# Designing a minibinder against YrkD

The target is YrkD, a protein from Bacillales; the sequence used here may be just one domain of it.

Target sequence: MADVKNKYEYPQETKNRLKRIEGQVRGVLKMMEEDKDCKDVITQLSAARSAMDRAIGYIVAKNLETCIREAKEEGESAEELINEAVNMIVKSR

Starting design, a 92-residue minibinder: HETREEVIERLEELIEDLEDEEEENAGDMEEDEILIIEFYITFLEEVLEEAEGEDLSPDEEEEIVTSAEEIIELLEELFERLIARVEARKAQ

Predicted complex (target, then binder):
């Protein structure tokens, strides 16, 4: 087969999660423009980062079976892929 | 709309359900299916740790609770599909 047609699709609910995060980041920028207290700005930015971490986990979880199936079709290790997925969501930041 | 305590309880219950299924039925599962369940458990444990966090602002708490509800619903669905696949294979 010349190309795998089996590209990942991102359902609207997954994109909506990112749109909520986009709004959070825009809100932080607005706080900076209004000269809000640094502690309040950092708190809201930290909340956006945490929401992004959860979005990463959501996207990985939703696509994991597809990723594993495609990796096995190409002779790759499912265990390595899952270990990589775990590393994406474990807090080693 | 659930409270923070209700979401924590649901997270703990789902983690326990996944662990019980793995322990009781690993022999009927393929290796990658076991690894997928362990990934779900890891993800739920990360979300649980965040939900149990100290000094959350009201906005942070609301966002964590909403996110946890969505993640629980997703993983319940994915878990049910995985188990259905295992059961269908056993019936063959």
């Amino acid at each position: 087969m010349a190309d795998v047609k089996n590209k990942y699709e991102y359902p609207q609910e997954t994109k909506n999660r990112l749109k909520r995060i986009e709004g959070q980041v825009r809100g932080v920028l607005k706080m900076m423009e209004e000269d809000k207290d640094c502690k309040d700005v950092i708190t809201q930015l930290s909340a956006a980062r945490s929401a992004m971490d959860r979005a990463i986990g959501y996207i990985v979880a939703k696509n994991l079976e597809t990723c594993i199936r495609e990796a096995k079709e190409e002779g790759e290790s499912a265990e390595e892929l899952i270990n990589e997925a775990v590393n994406m969501i474990v807090k080693s930041r | 709309h659930e409270t923070r305590e209700e979401v924590i309880e649901r997270l703990e219950e789902l983690i326990e359900d996944l662990e019980d299924e793995e322990e009781e039925n690993a022999g009927d599962m393929e290796e990658d299916e076991i690894l997928i369940i362990e990934f779900y458990i890891t993800f739920l444990e990360e979300v649980l740790e965040e939900a149990e966090g100290e000094d959350l602002s009201p906005d942070e708490e609301e966002e964590i609770v909403t996110s946890a509800e969505e993640i629980i619903e997703l993983l319940e669905e994915l878990f049910e599909r995985l188990i259905a696949r295992v059961e269908a294979r056993k019936a063959q």

The site is a largely helical surface. Target residues Val60, Ala61, Leu64, Ile68, Ile82, Ala85, Val86 and Ile89 form a hydrophobic patch. Next to it lie Gly57 and Tyr58, then the positively charged Arg17, Arg20 and Arg54. The binder meets this surface with its second and third helices.

All structures and binding effects described here are computed, not measured. Each variant adds mutations to the binder that is the best design so far and is compared with it.

Variant 1. Changing aspartate 32 to proline, phenylalanine 43 to tyrosine and glutamate 70 to glutamine gives a design that ranks far worse, with no reliable pose. In the starting design, binder Asp32 pairs with target Lys72, Phe43 lies against target Gly57, Tyr58, Ala61 and Ile89, and Glu70 pairs with target Arg17 and Arg20. Lost charges, a proline in helix 2 or a hydroxyl in a snug space could each be responsible.

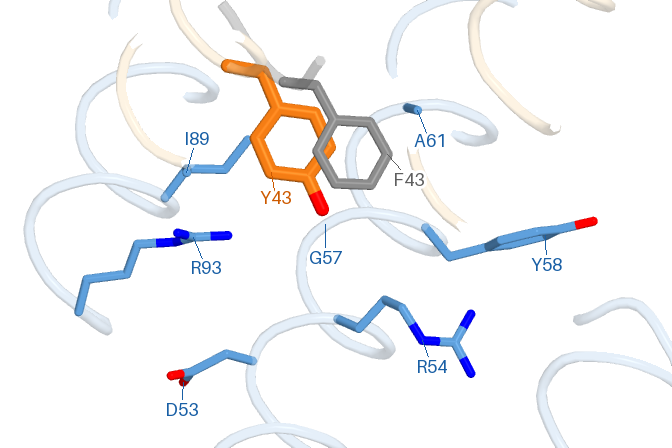
Phenylalanine 43 to tyrosine near target Gly57, Tyr58, Ala61 and Ile89, with the old side chain in gray, the new one in orange and target residues in blue. Each close-up shows one of several predicted models, with close polar atoms joined by dashes; the text counts only contacts that most of the models share.

Variant 2. With glutamate 46 to tryptophan and glutamate 63 to glutamine, predicted binding is sharply reduced and the binder's placement becomes uncertain. Binder Glu46 only grazes target Ile89, Val90 and Lys91, and a large ring may not fit there. Glutamine also lacks the charge that pairs binder Glu63 with target Arg54.

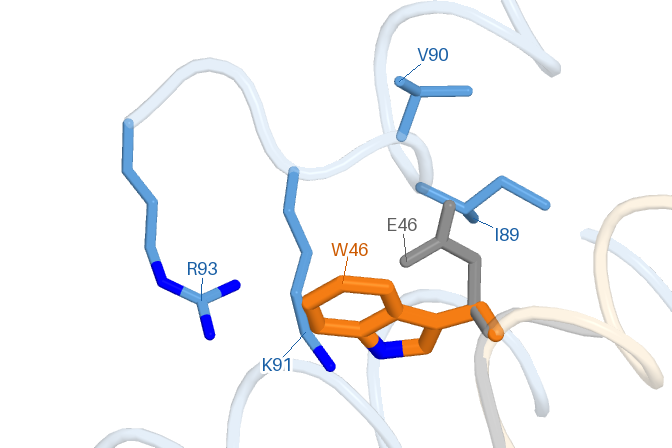
Glutamate 46 to tryptophan, overlaid on the earlier pose, near target Ile89, Val90, Lys91 and Arg93.

Variant 3. Phenylalanine 39 to leucine, glutamate 70 to threonine and arginine 81 to glutamate together rank far worse, and no dependable complex emerges. Binder Phe39 sits amid target Val60, Ala61, Leu64, Ala85, Val86 and Ile89, a space leucine may underfill. The other mutations remove the charges behind salt bridges, and position 81 now brings an acid to the target's acidic Glu65.

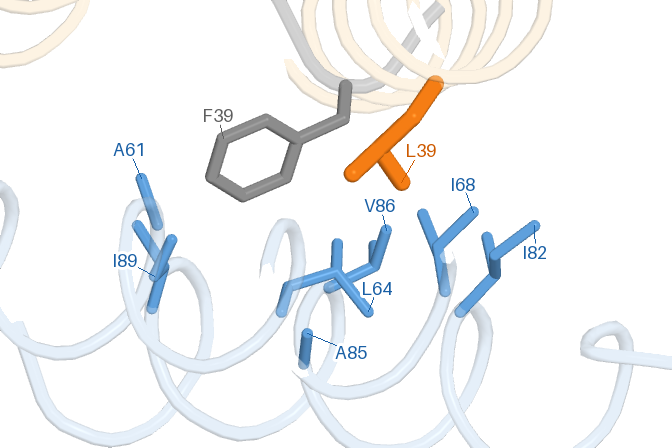
Phenylalanine 39 to leucine among target Ala61, Leu64, Ala85, Val86 and Ile89.

Variant 4. Mutating isoleucine 71 to tryptophan and leucine 74 to isoleucine greatly reduces predicted binding, leaving the pose unresolved. On helix 3, binder Ile71 rests on target Arg54, and Leu74 on target Tyr58 and Lys62. Both replacements are hydrophobic, so the likelier problem is shape: tryptophan is much bulkier, and isoleucine branches close to the backbone.

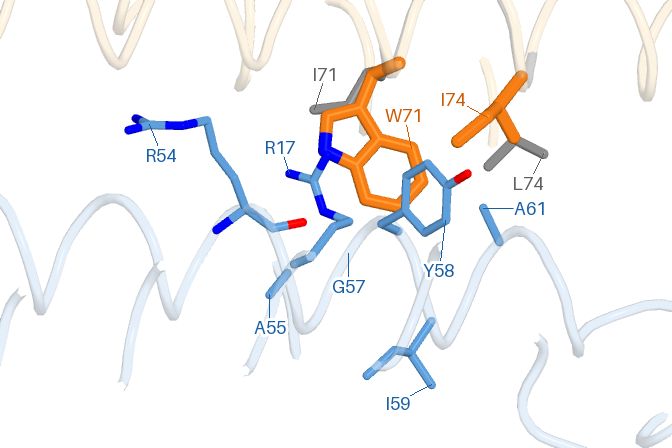
Isoleucine 71 to tryptophan and leucine 74 to isoleucine, overlaid on the earlier pose, near target Arg54, Tyr58 and Ala61.

Variant 5. The combination of phenylalanine 39 to valine, threonine 42 to isoleucine and isoleucine 64 to glutamine ranks far worse, without a trustworthy pose. Binder Thr42 contacts target Ile89, while Ile64 only brushes target Arg54. Suspicion falls mainly on valine, which is probably too short to replace the ring in the hydrophobic patch.

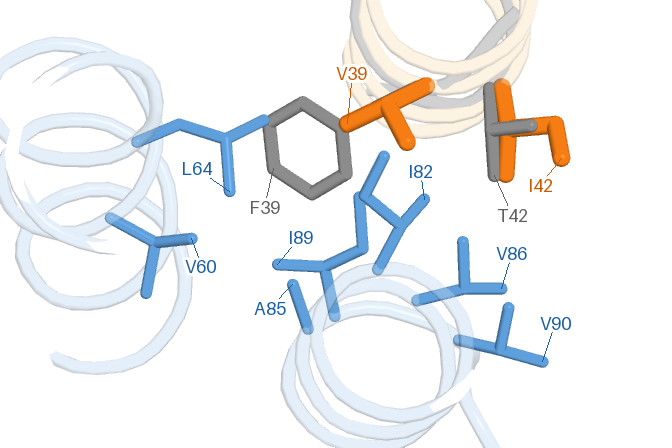
Phenylalanine 39 to valine and threonine 42 to isoleucine, overlaid on the earlier pose, near target Val60, Leu64, Val86 and Ile89.

Variant 6. After phenylalanine 43 to histidine and glutamate 50 to methionine, predicted binding is much reduced and no pose is convincing. Histidine puts a smaller, more polar ring against target Gly57 and Ala61. Methionine cannot make the salt bridges that binder Glu50 forms with target Arg54 and Lys91. This variant cannot separate the two effects.

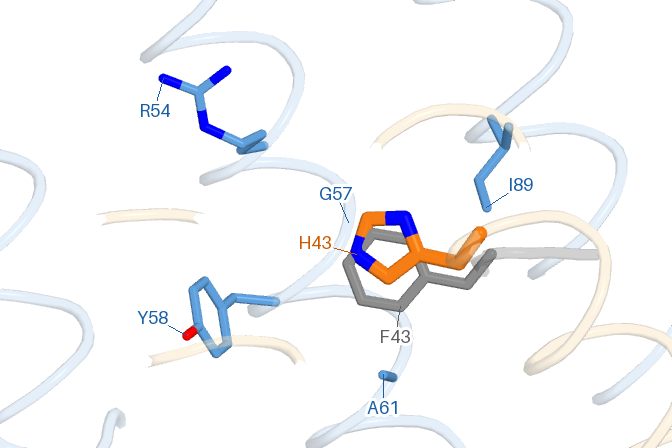
Phenylalanine 43 to histidine near target Gly57, Tyr58, Ala61 and Ile89.

Variant 7. Isoleucine 64 to phenylalanine, isoleucine 71 to valine and leucine 74 to methionine leave predicted binding essentially unchanged. Binder Phe64 now packs against target Arg54, while the shorter Val71 loses that contact. Met74 keeps leucine's partners, target Tyr58 and Lys62. Gains and losses may cancel, and the starting design stays in place.

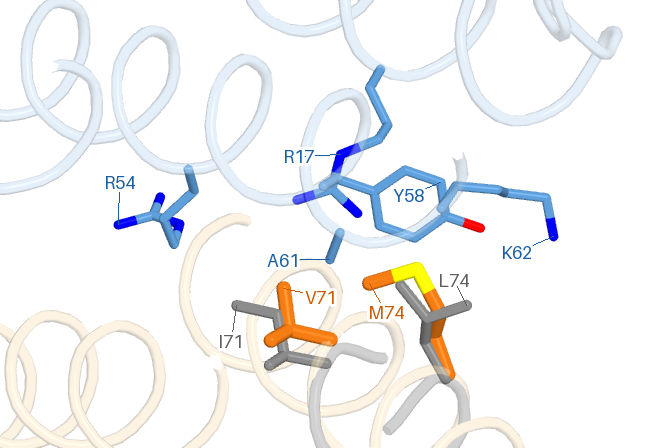
Leucine 74 to methionine and isoleucine 71 to valine near target Arg54, Tyr58 and Lys62.

Variant 8. With phenylalanine 39 to tyrosine and serine 67 to aspartate, the design ranks better. Binder Tyr39 keeps the ring's hydrophobic contacts and adds a hydrogen bond to the backbone of target Gly57, giving its hydroxyl a partner within the interface. Where Ser67 merely lay against target Arg54, Asp67 forms salt bridges with Arg17, Arg20 and Arg54. Either mutation could explain the gain, and both are carried forward.

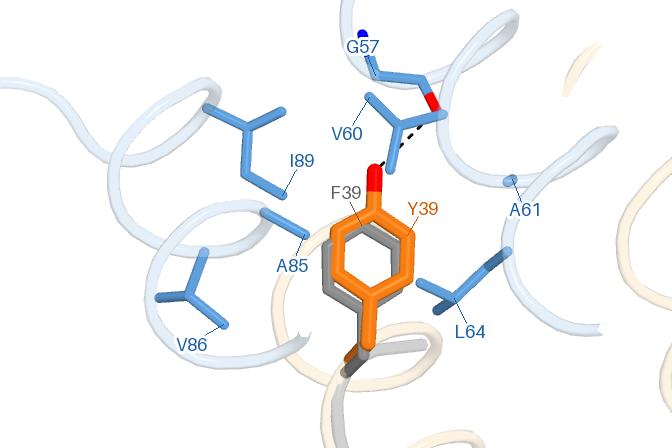
Phenylalanine 39 to tyrosine among target Gly57, Val60, Leu64, Val86 and Ile89.

Variant 9. A design carrying glutamate 50 to aspartate and glutamate 80 to glutamine ranks about the same and is not kept. The shorter binder Asp50 retains salt bridges to target Arg54 and Lys91 but no longer packs on Arg54. Position 80 has no lasting target contact in either form. Elsewhere, binder Glu46 engages target Lys91 while Glu63 lets go of target Arg54.

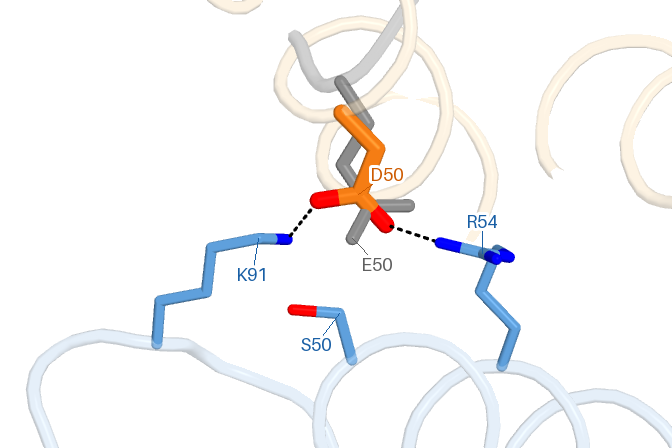
Glutamate 50 to aspartate near target Ser50, Arg54 and Lys91.

Variant 10. Predicted binding is about unchanged by tyrosine 40 to glutamate and glutamate 50 to methionine, so variant 8 remains the best design so far. Binder position 40 loses only glancing contact with target Ala61 and Glu65. Met50 trades salt bridges for packing on target Ser50 and Arg54. Its tolerance here points toward His43 as the trouble in variant 6, although the backgrounds differ.

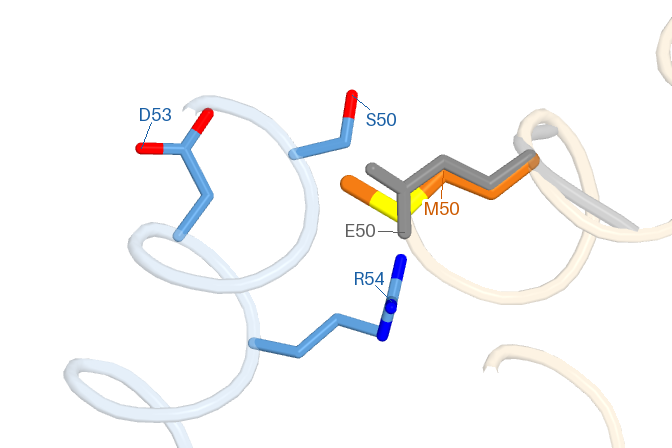
Glutamate 50 to methionine, with the old binder overlaid on the new pose, near target Ser50, Asp53 and Arg54.

Variant 11. Glutamate 22 to lysine, glutamate 69 to alanine and glutamate 70 to tyrosine improve predicted binding, and all three are carried forward. Binder Tyr70 gives up glutamate's salt bridges to target Arg17 and Arg20. Instead it packs on target Glu13, Thr14, Arg17 and Tyr58 and hydrogen-bonds to Thr14. This broad contact plausibly outweighs the lost charge pairs, including that of binder Asp67 with target Arg20. Positions 22 and 69 make no steady target contact, but could contribute through overall charge or helix stability.

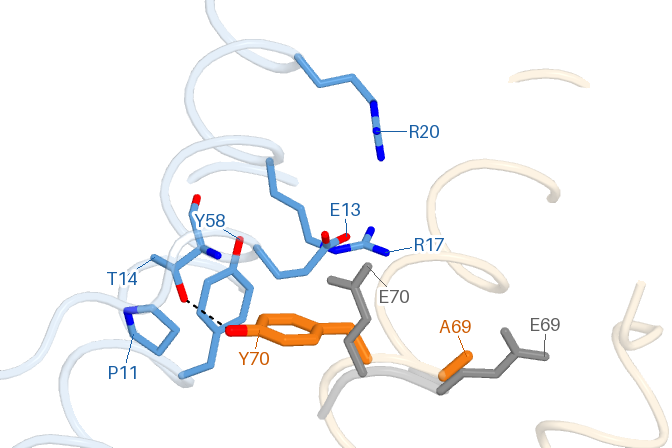
Glutamate 70 to tyrosine and glutamate 69 to alanine near target Glu13, Thr14, Arg17 and Tyr58.

Variant 12. Introducing glutamate 63 to phenylalanine and aspartate 67 to glutamate makes the design rank worse. Binder Phe63 finds new packing on target Ser50 and Ala51, but Glu67 keeps only the bridge to target Arg17 and loses Arg54. Binder Tyr70 also leaves target Thr14. The charge at 67 is the same, so side-chain length may matter there, or the new ring may shift its neighbors.

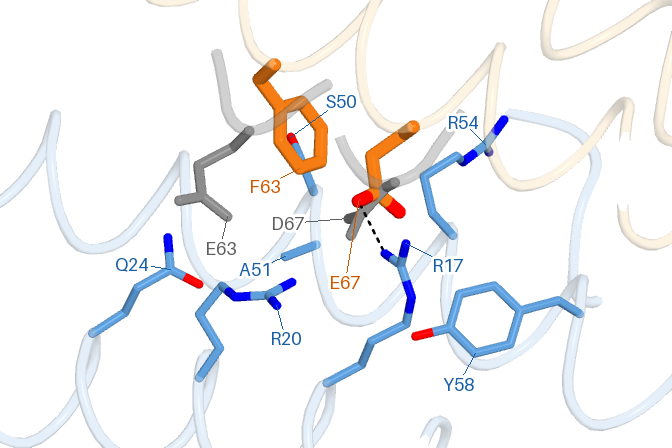
Aspartate 67 to glutamate and glutamate 63 to phenylalanine near target Arg17, Ser50, Ala51 and Arg54.

Variant 13. With tyrosine 39 to lysine, glutamate 46 to leucine and glutamate 50 to glutamine, predicted binding is reduced and the binder adopts a different pose. Binder Lys39 loses the bond to target Gly57 and most of the hydrophobic patch, touching Val86 and hydrogen-bonding to Asn87. Leu46 meets target Arg93 in place of Val90, and Gln50 touches target Arg54 without a salt bridge. The cost of burying lysine's charge could explain the shift.

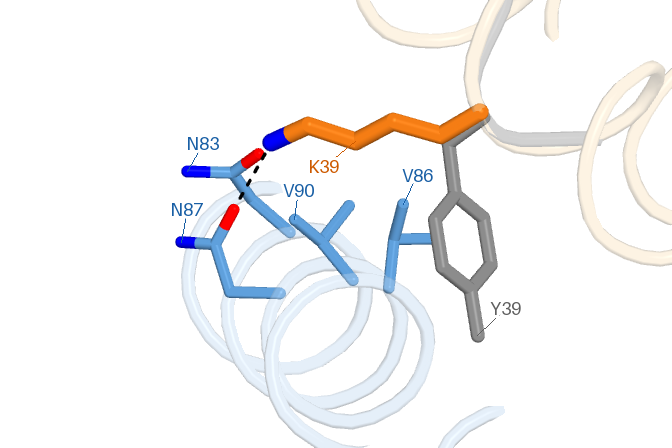
Tyrosine 39 to lysine, with the old binder overlaid on the new pose, near target Asn83, Val86, Asn87 and Val90.

Variant 14. The pairing of phenylalanine 43 to leucine and leucine 75 to methionine ranks far worse. Binder Leu43 still reaches target Gly57, Tyr58 and Ile89 but loses Arg54, as does the packing of binder Glu50 and Asp67. Binder Tyr70 loses its hydrogen bond to target Thr14. Position 75 only skims target Ala61 before and after, so the missing ring is the likelier cause.

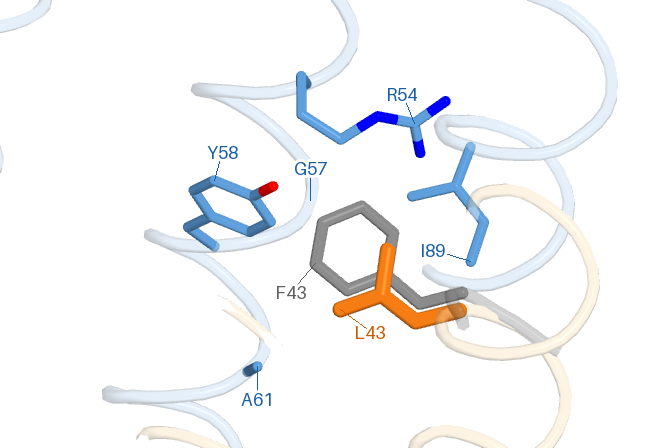
Phenylalanine 43 to leucine near target Arg54, Gly57, Tyr58 and Ile89.

Variant 15. Glutamate 30 to glutamine with phenylalanine 43 to methionine strongly reduces predicted binding, and the complex cannot be modelled with confidence. Binder Glu30 sits in a loop and hardly meets target Lys72. Phe43 is much more involved, and flexible methionine may be a poor substitute for its flat face against target Gly57.

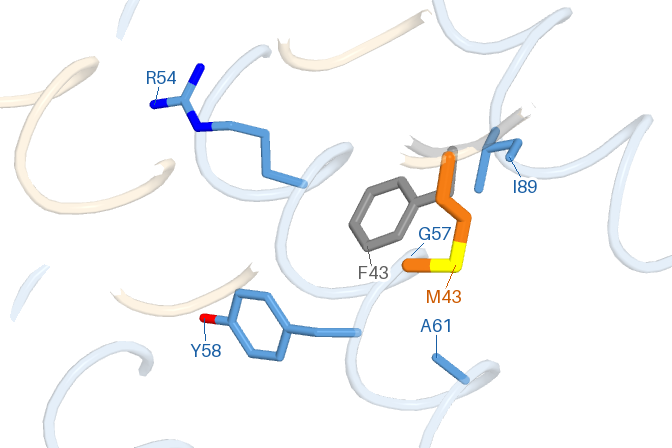
Phenylalanine 43 to methionine, overlaid on the earlier pose, near target Arg54, Gly57, Tyr58 and Ile89.

Variant 16. Combining leucine 35 to isoleucine, phenylalanine 43 to methionine and isoleucine 71 to valine yields a design that ranks far worse and lacks a credible pose. Binder Leu35 packs on target Glu79 and Ile82, and Ile71 on target Arg54 and Tyr58, so either change could loosen the fit. Val71 was tolerated in variant 7, however, while Met43 is shared with variant 15.

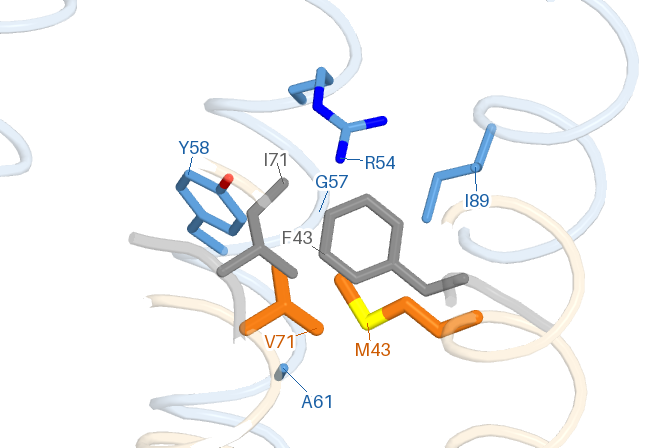
Phenylalanine 43 to methionine and isoleucine 71 to valine near target Arg54, Gly57 and Tyr58.

Variant 17. When phenylalanine 43 to methionine accompanies leucine 75 to isoleucine, predicted binding is greatly reduced. Like leucine before it, binder Met43 keeps target Gly57, Tyr58 and Ile89 but misses Arg54, and Ile75 still only grazes target Ala61. Binder Glu50 stops packing on target Arg54, and Tyr70 loses its hydrogen bond to target Thr14. The ring at 43 seems to help seat the wider interface.

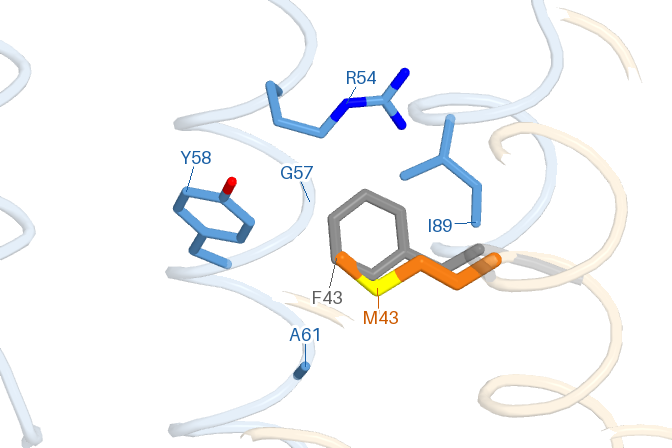
Phenylalanine 43 to methionine near target Arg54, Gly57, Tyr58, Ala61 and Ile89.

The best design overall is variant 11, which ranks far better than the start and has a confidently predicted interface. It carries the mutations to Lys22, Tyr39, Asp67, Ala69 and Tyr70.

Final sequence: HETREEVIERLEELIEDLEDEKEENAGDMEEDEILIIEYYITFLEEVLEEAEGEDLSPDEEEEIVTDAAYIIELLEELFERLIARVEARKAQ

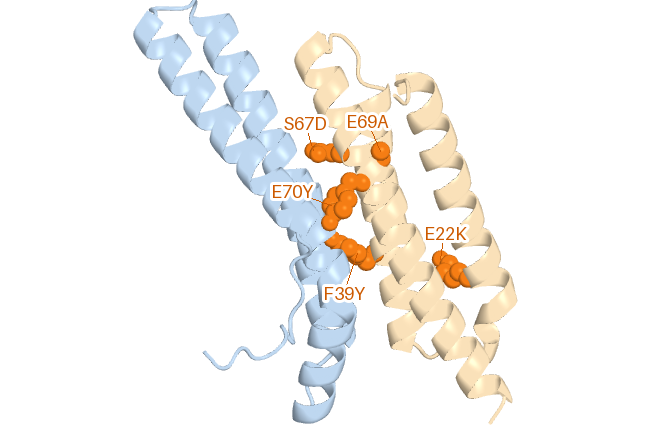
The final complex, with the target in pale blue, the binder in pale orange and side chains that differ from the start as orange spheres.

## What the predictions favor

On helix 2, the predictions favor aromatic rings at binder positions 39 and 43. Tyr39 fills the target's hydrophobic patch and hydrogen-bonds to the Gly57 backbone, with binder Leu35 and Ile36 extending the packing. Phe43 spans target Arg54, Gly57, Tyr58 and Ile89. Every variant replacing it ranks far worse, though each also carries other mutations.

On helix 3, they favor a short acid at binder position 67, between target Arg17 and Arg54, and tyrosine at 70, against target Thr14 and Tyr58. Medium-sized hydrophobic side chains suit binder positions 71 and 74. Salt bridges from binder Asp32 to target Lys72 and from binder Arg85 to target Glu65 persist at the edge, while binder position 50 accepts either an acid or methionine.

The changes to avoid, judging from these combined mutations, are a smaller aliphatic or charged side chain at binder position 39 and replacement of Phe43. Tryptophan at 46 or 71, proline at 32 and glutamate at 67 also warrant caution, although none is tested alone.